Student: The target is a bacterial CBS domain-containing protein: MKQRVPVSQIMAKALIAVSTNKKLSEVNQLFIEYNIRHIPVVEAETVVGIVSSNDILKIGYGVSDLDKDALDAIYDAYKLTDVMTKNPIVVTDETSIKDVAEIFSKQQFHSLPVVNKDNELQGIVTTTDMINYLIAQY

The starting minibinder is: MSEEVRRILEELRRDRGRRVRLDLDDDGEIYLYFRVRPGDSDEEIEELAELSAEMVERRRRRRRR

Predicted structure:
Amino acid sequence: MKQRVPVSQIMAKALIAVSTNKKLSEVNQLFIEYNIRHIPVVEAETVVGIVSSNDILKIGYGVSDLDKDALDAIYDAYKLTDVMTKNPIVVTDETSIKDVAEIFSKQQFHSLPVVNKDNELQGIVTTTDMINYLIAQY
Amino acid sequence: MSEEVRRILEELRRDRGRRVRLDLDDDGEIYLYFRVRPGDSDEEIEELAELSAEMVERRRRRRRR
């Protein structure tokens, strides 16, 4: 098969995103509540960043024994915009999974926001999505 | 079909790109994005509306306690 598979066919049909104003402790709760690892950060509909569960984990390193209230207070001392990856690499609906895989192979990222021509959030693709597509071929 | 599923379904059918954004939080700071994939059937679109409604309801339960 020589036909390119666009990323829009393999990415999840639903995703969670947050505004820049969201408290970091509440972002952490979303990772847990929805069992997700990456959350795009938007202003209105425009992608300005992406935050991962690992970004939050790094802040809590060495202090994870604290009770929930104390840990949340530490998280909330940080601005979401200072923790997130700003201006992330993005792709479009029509970007092939081959091109997405090449980006992942050359970068340390595990997720890419999918945007339209105006940089408005449309979806997210992850290395897990790429692996699940590969598995489905067998 | 719940009234929320019906509303979501109407929005999916109305949008040319078949993508909808819902606010999961009263403060407008948490968003659920969902969209129709190319080639999705009417049945798959209904399933997406149901999934979206379940995600919204899960958030509402946590807020009500």

Tutor: All structures here, and all verdicts on whether binding rises, falls or holds, are computed rather than measured.

Student: The first round mutates the binder's D to N at position 25 and Y to E at position 33. Loop residue D25 forms a salt bridge with target K22; Y33, on the second strand, pairs its backbone with target L15 and rests against L15, A17 and L121. What is the expected affinity change?

Tutor: A large decrease, with no reliable bound structure. Placing a charge against that nonpolar patch probably hurts, but the salt bridge is removed too, so the blame cannot be divided.

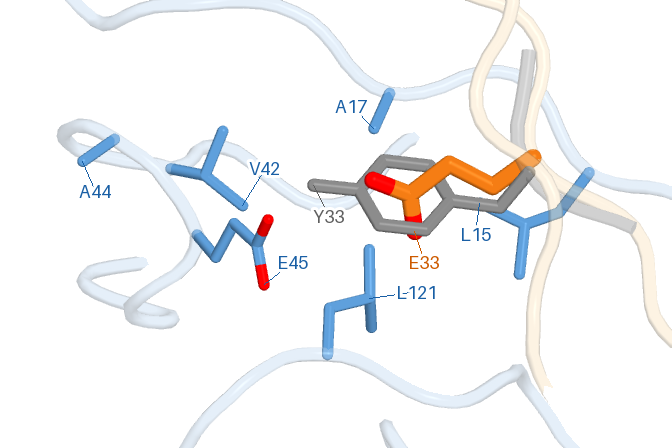
Y to E at position 33 near target L15, A17 and L121, with the old side chain gray, the new one orange and target residues blue. Here and below, any dashes link polar atoms that lie close in one sampled model; the description keeps to bonds found in a majority of the models.

Student: Next come Y to F at position 33 and R to K at position 37, a loop arginine that touches target Q9 and K13 and hydrogen-bonds to M11's backbone. True or false: these would favor binding.

Tutor: False; predicted binding is weaker. F33 keeps tyrosine's contacts and adds target E45, while K37 only grazes target S8 and Q9. Losing arginine's reach may explain it, though neither mutation is isolated.

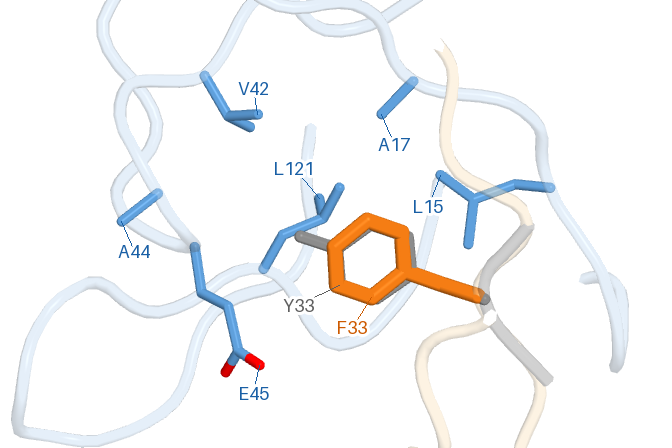
Y to F at position 33, near target L15, A17, E45 and L121.

Student: Binder Y31 pairs its backbone with target A17 and touches V18, S19 and V42. Could Y to L at position 31 cost some grip?

Tutor: No, the modelled grip stays about as before. L31 loses the packing but keeps the backbone hydrogen bond, which may be what matters here. The starting design stays.

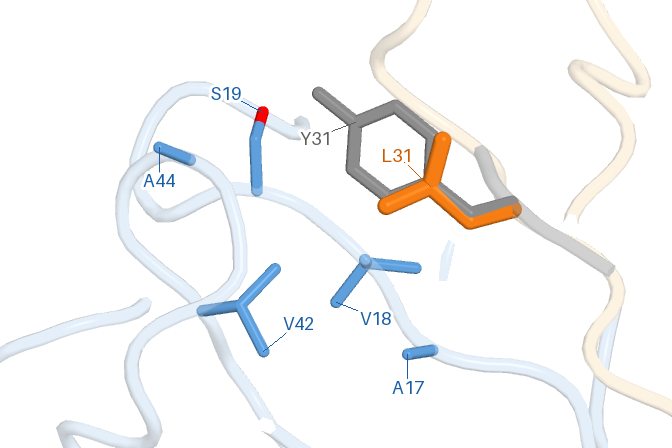
Y to L at position 31, near target A17, V18, S19 and V42.

Student: The binder's loop residue R19 forms a salt bridge with target E45, hydrogen-bonds to L121's backbone and touches Q122. Any penalty from R to P at position 19 with Y to R at position 33?

Tutor: Yes, a large predicted penalty, and the binder's placement becomes uncertain. Arginine may suit the nonpolar patch poorly, but this round alone cannot separate the mutations.

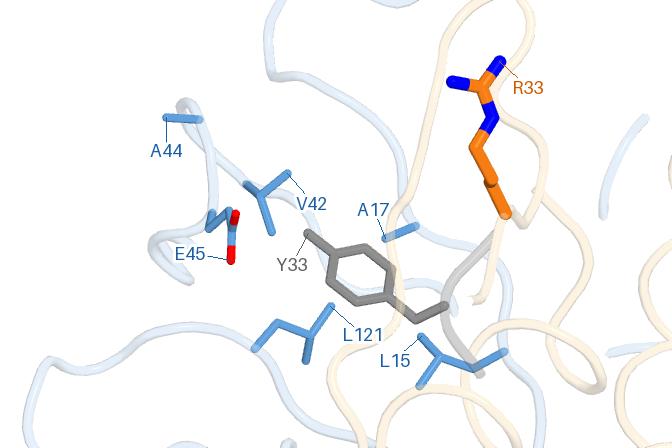
Y to R at position 33, overlaid on the earlier pose near target L15, A17 and L121.

Student: At those same sites, after R to H at position 19 and Y to L at position 33, does it bind more or less avidly?

Tutor: Far less avidly, the prediction says, with no trustworthy contacts to read. Leucine is nonpolar, so position 33 may need a broad ring specifically, although histidine could share the blame.

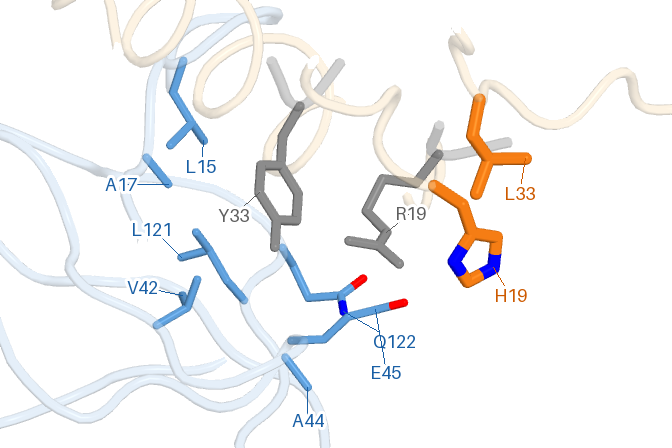
Y to L at position 33 and R to H at position 19, overlaid on the earlier pose near target L15, E45, L121 and Q122.

Student: E44, in the binder's second helix, just brushes target K13. Tell me if E to I at position 44 compromises binding.

Tutor: Yes, predicted binding is severely compromised, and no clear docking emerges. So faint a contact does not explain so large a loss.

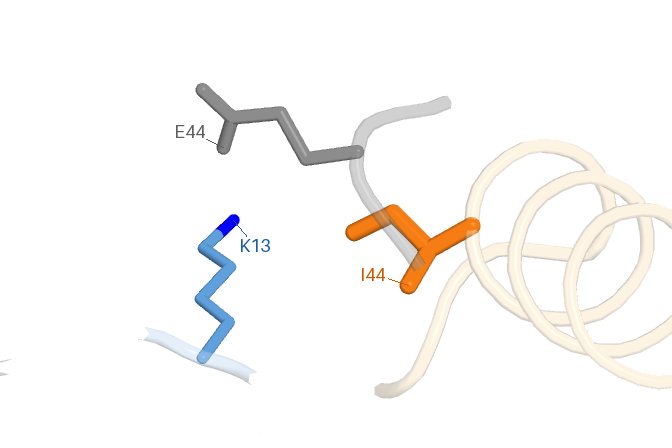
E to I at position 44, overlaid on the earlier pose near target K13.

Student: Further along that helix, R59 forms a salt bridge with target E33. What affinity change is expected from R to Y at position 59?

Tutor: An increase, making this the best design so far. Y59 lies against target L30 and makes a hydrogen bond with target Y34 involving the backbone, while binder R58 takes over the bridge to E33. The ring probably adds nonpolar contact while its neighbor preserves the charge pairing.

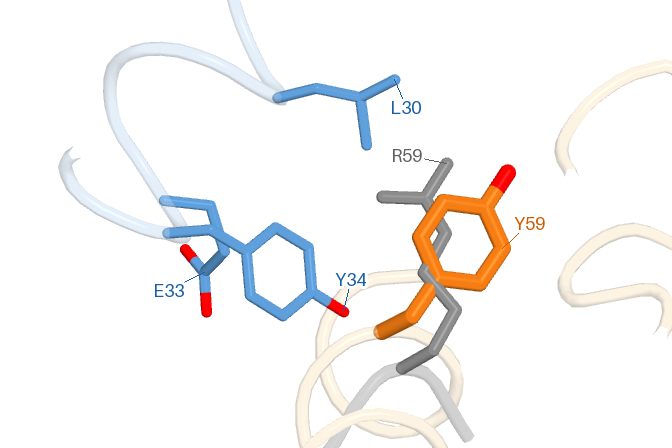
R to Y at position 59, near target L30, E33 and Y34.

Student: Back to R19, with its contacts to target E45, L121 and Q122. True or false: on the best design so far, R to P at position 19 alone would favor binding.

Tutor: True, by prediction, and it is carried forward. P19 retains only the Q122 contact, and binder R58 loses its bridge, so contacts do not explain the gain; proline may steady the loop. This also points to arginine at position 33 as the trouble in the earlier pair.

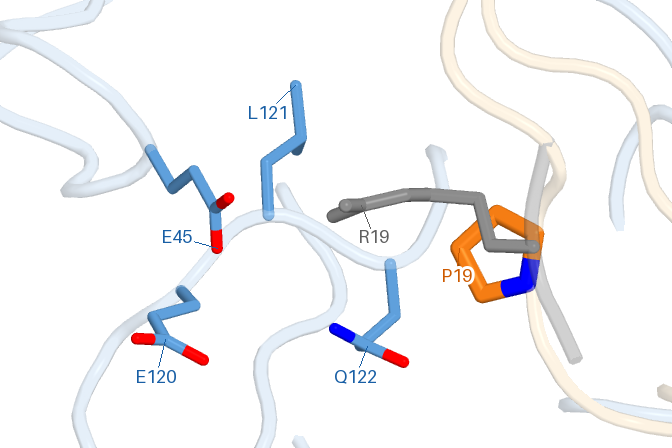
R to P at position 19, near target E45, L121 and Q122.

Student: Binder Y31 now touches target V42 and still pairs with A17. Could Y to L at position 31 loosen the grip in this design?

Tutor: No, the predicted grip again holds, and tyrosine stays. The backbone bond survives, binder R21 trades target A44 for a salt bridge with E45, and binder R63 gains one with target E26. This ring seems dispensable.

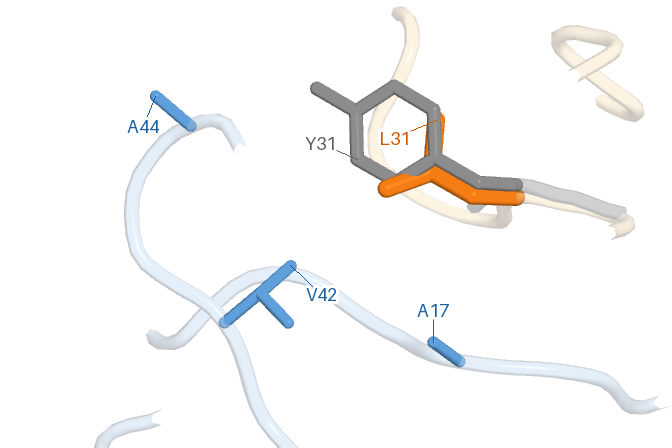
Y to L at position 31, near target A17, V42 and A44.

Student: The binder's loop residue D26 has no lasting target contact. Any penalty from D to P at position 26?

Tutor: Yes, a computed penalty. P26 makes no lasting contact either, so the cause may be indirect, such as proline distorting the loop leading into the pairing strand.

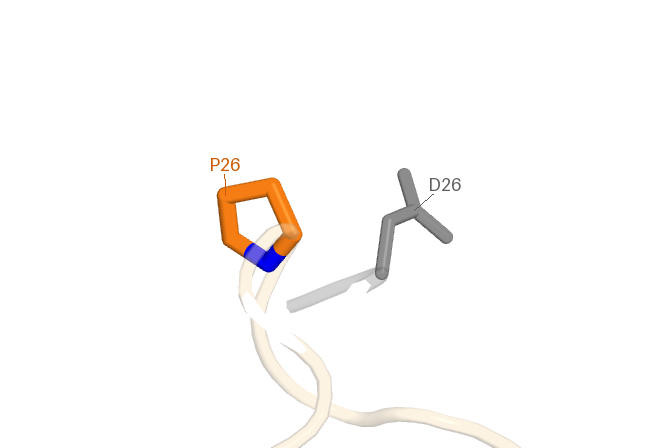
D to P at position 26, with no target residue close enough to draw.

Student: On the binder's second strand, I30 touches target L30, and Y33 covers target L15, A17 and L121. After I to P at position 30 and Y to A at position 33, is binding more or less avid?

Tutor: Much less avid in the model, with no dependable placement. Proline tends to disrupt strands and alanine would leave the patch uncovered; either could be responsible.

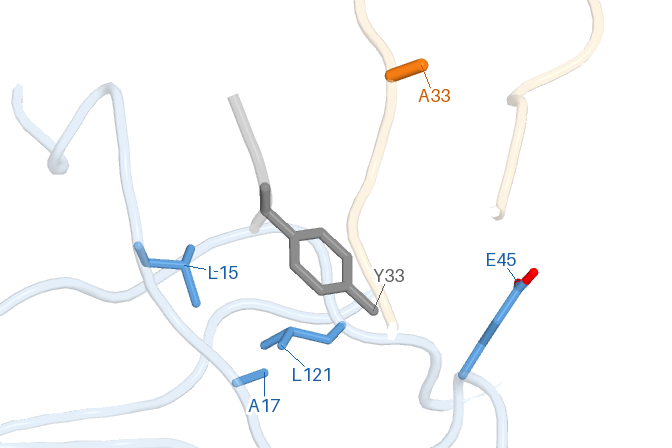
Y to A at position 33, overlaid on the earlier pose near target L15, A17 and L121.

Student: Take I30 again, against target L30, along with binder F34, against target A14. Tell me if I to V at position 30 with F to L at position 34 compromises binding.

Tutor: It doesn't; predicted binding strengthens, and both join the best design so far. V30 touches target V18, K22 and L30, L34 keeps A14, and binder R58 regains its bridge to target E33. Smaller side chains may let the strand settle better, but neither mutation can be credited alone.

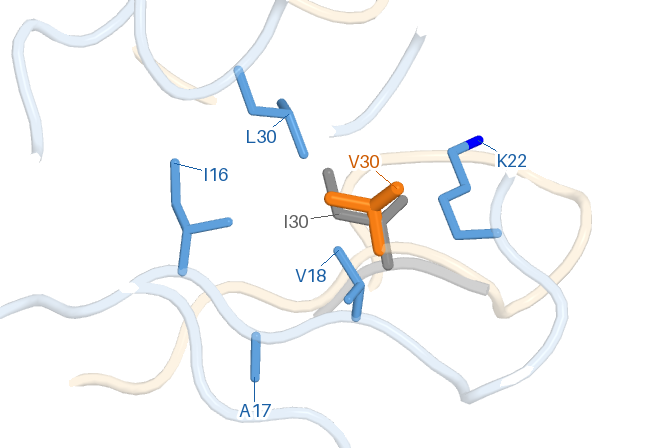
I to V at position 30, near target V18, K22 and L30.

Student: The binder's loop residue L24 rests on target I16. What is the expected affinity change for L to M at position 24?

Tutor: A large decrease, leaving the bound arrangement uncertain. Both are nonpolar, so branched leucine may fit in a way that longer, more flexible methionine cannot.

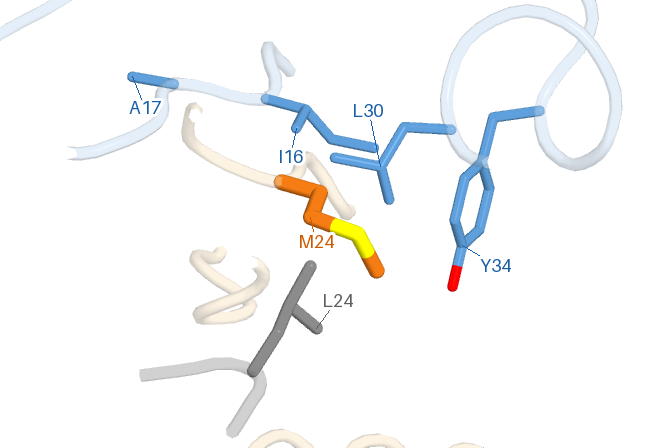
L to M at position 24, overlaid on the earlier pose near target I16, L30 and Y34.

Student: R14, in the binder's first helix, has no regular target partner. True or false: R to A at position 14 would favor binding.

Tutor: False; computed binding is essentially unaffected, and the mutation is not kept. Binder P38 gains a contact with target Q9, but the alanine finds no partner, presumably lying outside the interface.

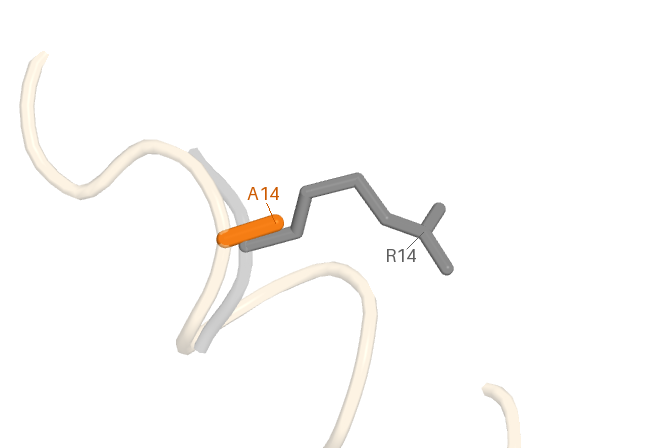
R to A at position 14, with no target residue close enough to draw.

Student: On the binder's first strand, R21 hydrogen-bonds to target A44's backbone, and its loop residue G28 grazes target S19. Could R to P at position 21 with G to P at position 28 cost grip?

Tutor: Yes, the modelled grip loosens greatly. P21 only brushes target E45, and P28 has no stable contact. Binder D27 replaces D25 in bridging to target K22, but sits near the target's like-charged E26. Either proline may be bending the backbone unfavorably.

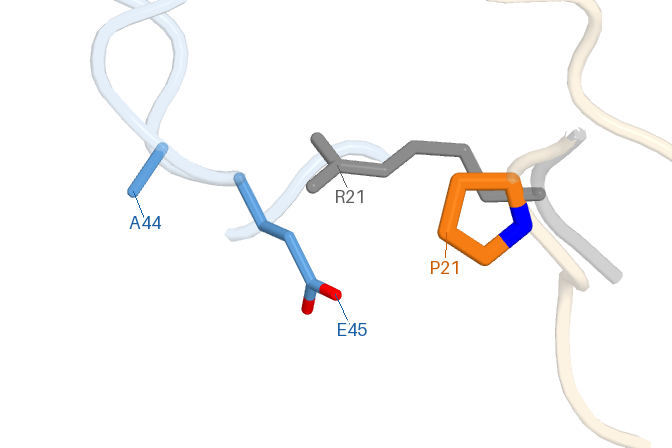
R to P at position 21, near target A44 and E45.

Student: Any penalty from R to S at position 21 alone, given arginine's bond to target A44?

Tutor: None predicted, and no bonus either, so arginine stays. S21 makes no lasting contact, and binder V30 loses target V18. The previous loss therefore probably reflects one or both prolines more than the missing arginine.

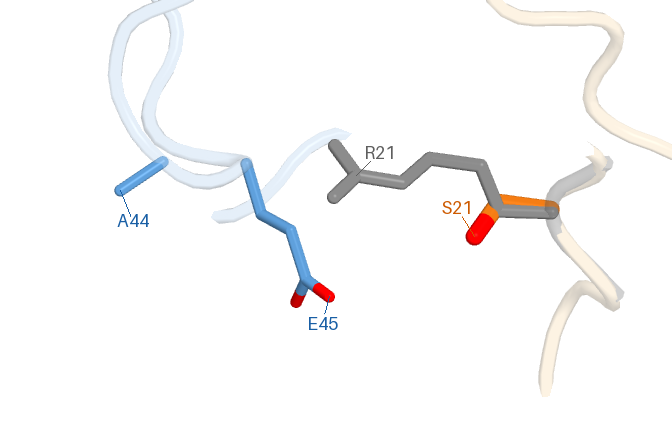
R to S at position 21, near target A44 and E45.

Student: Binder R58 meets target E33 through packing, a salt bridge and a hydrogen bond to its backbone. After R to S at position 58, is binding more or less avid?

Tutor: Apparently neither, by prediction, so it is not adopted. S58 loses those contacts, and binder M55 loses its hydrogen bond with target Y34. However, binder R63 now bridges to E33 and binder R62 bonds to Y34, so nearby arginines may compensate.

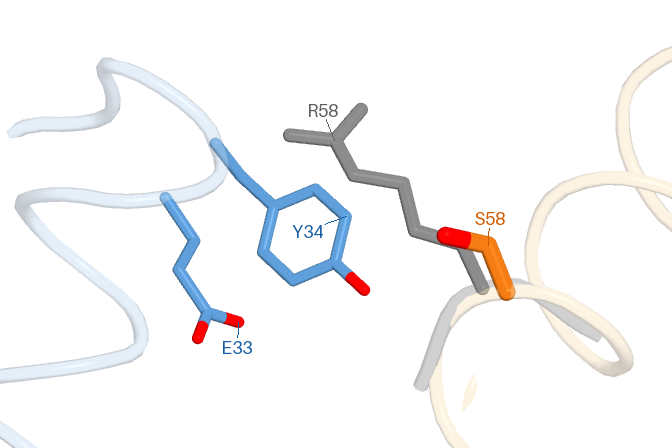
R to S at position 58, near target E33 and Y34.

Student: The binder's loop residue E29 pairs its backbone with target S19, touches and bridges to K22, and lies near like-charged E26. Tell me if E to L at position 29 compromises binding.

Tutor: No, predicted binding is intact but no better, so glutamate stays. L29 keeps the backbone bond and rests against target S19 and K22. Losing an attraction and a repulsion together may roughly cancel.

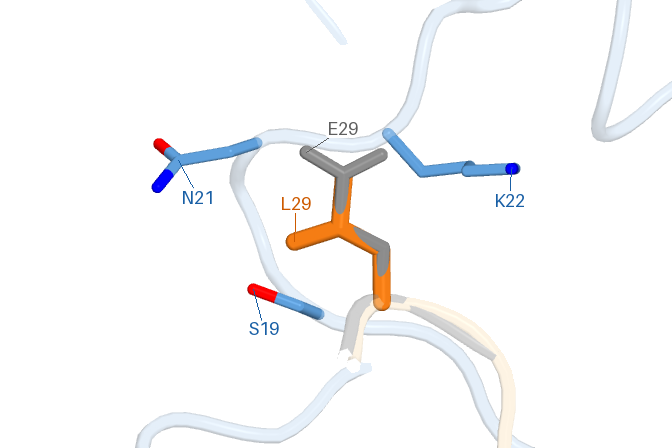
E to L at position 29, near target S19, N21 and K22.

Student: Which design is best overall?

Tutor: The one with R to P at position 19, I to V at position 30, F to L at position 34 and R to Y at position 59, predicted to bind far better than the start: MSEEVRRILEELRRDRGRPVRLDLDDDGEVYLYLRVRPGDSDEEIEELAELSAEMVERYRRRRRR

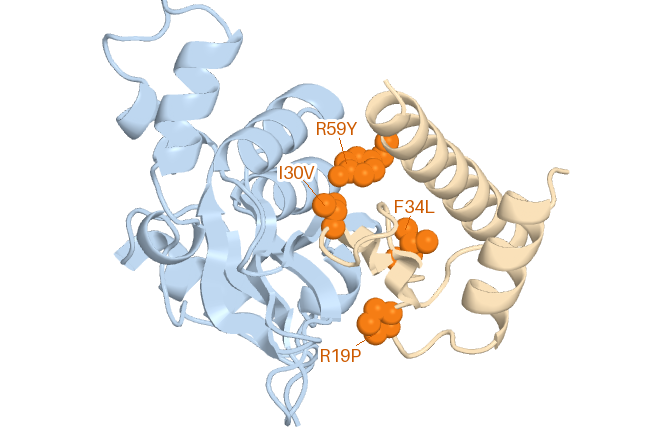
The final complex, with the target pale blue, the binder pale orange and side chains that differ from the start as orange spheres.

Student: What does this target want from a binder?

Tutor: The predictions favor backbone pairing from binder positions 29, 31, 33 and 35 to target S19, A17, L15 and K13. Leucine is tolerated at 29 and 31, but tyrosine looks safest at 33, over target L15, A17 and L121: every replacement fares worse, though always alongside another mutation.

They also favor well-fitted nonpolar side chains: leucine at 24 against target I16, valine at 30 together with leucine at 34, tyrosine at 59 against target L30, and proline at 19. Around these, the best design keeps M55 against target I16 and Y34, R37 bonded to the target's backbone, helix arginines beside target E33, and acidic residues facing target K13 and K22.

They argue against methionine at 24, isoleucine at 44, proline at 26, paired prolines at 21 and 28, and probably charged or small side chains at 33.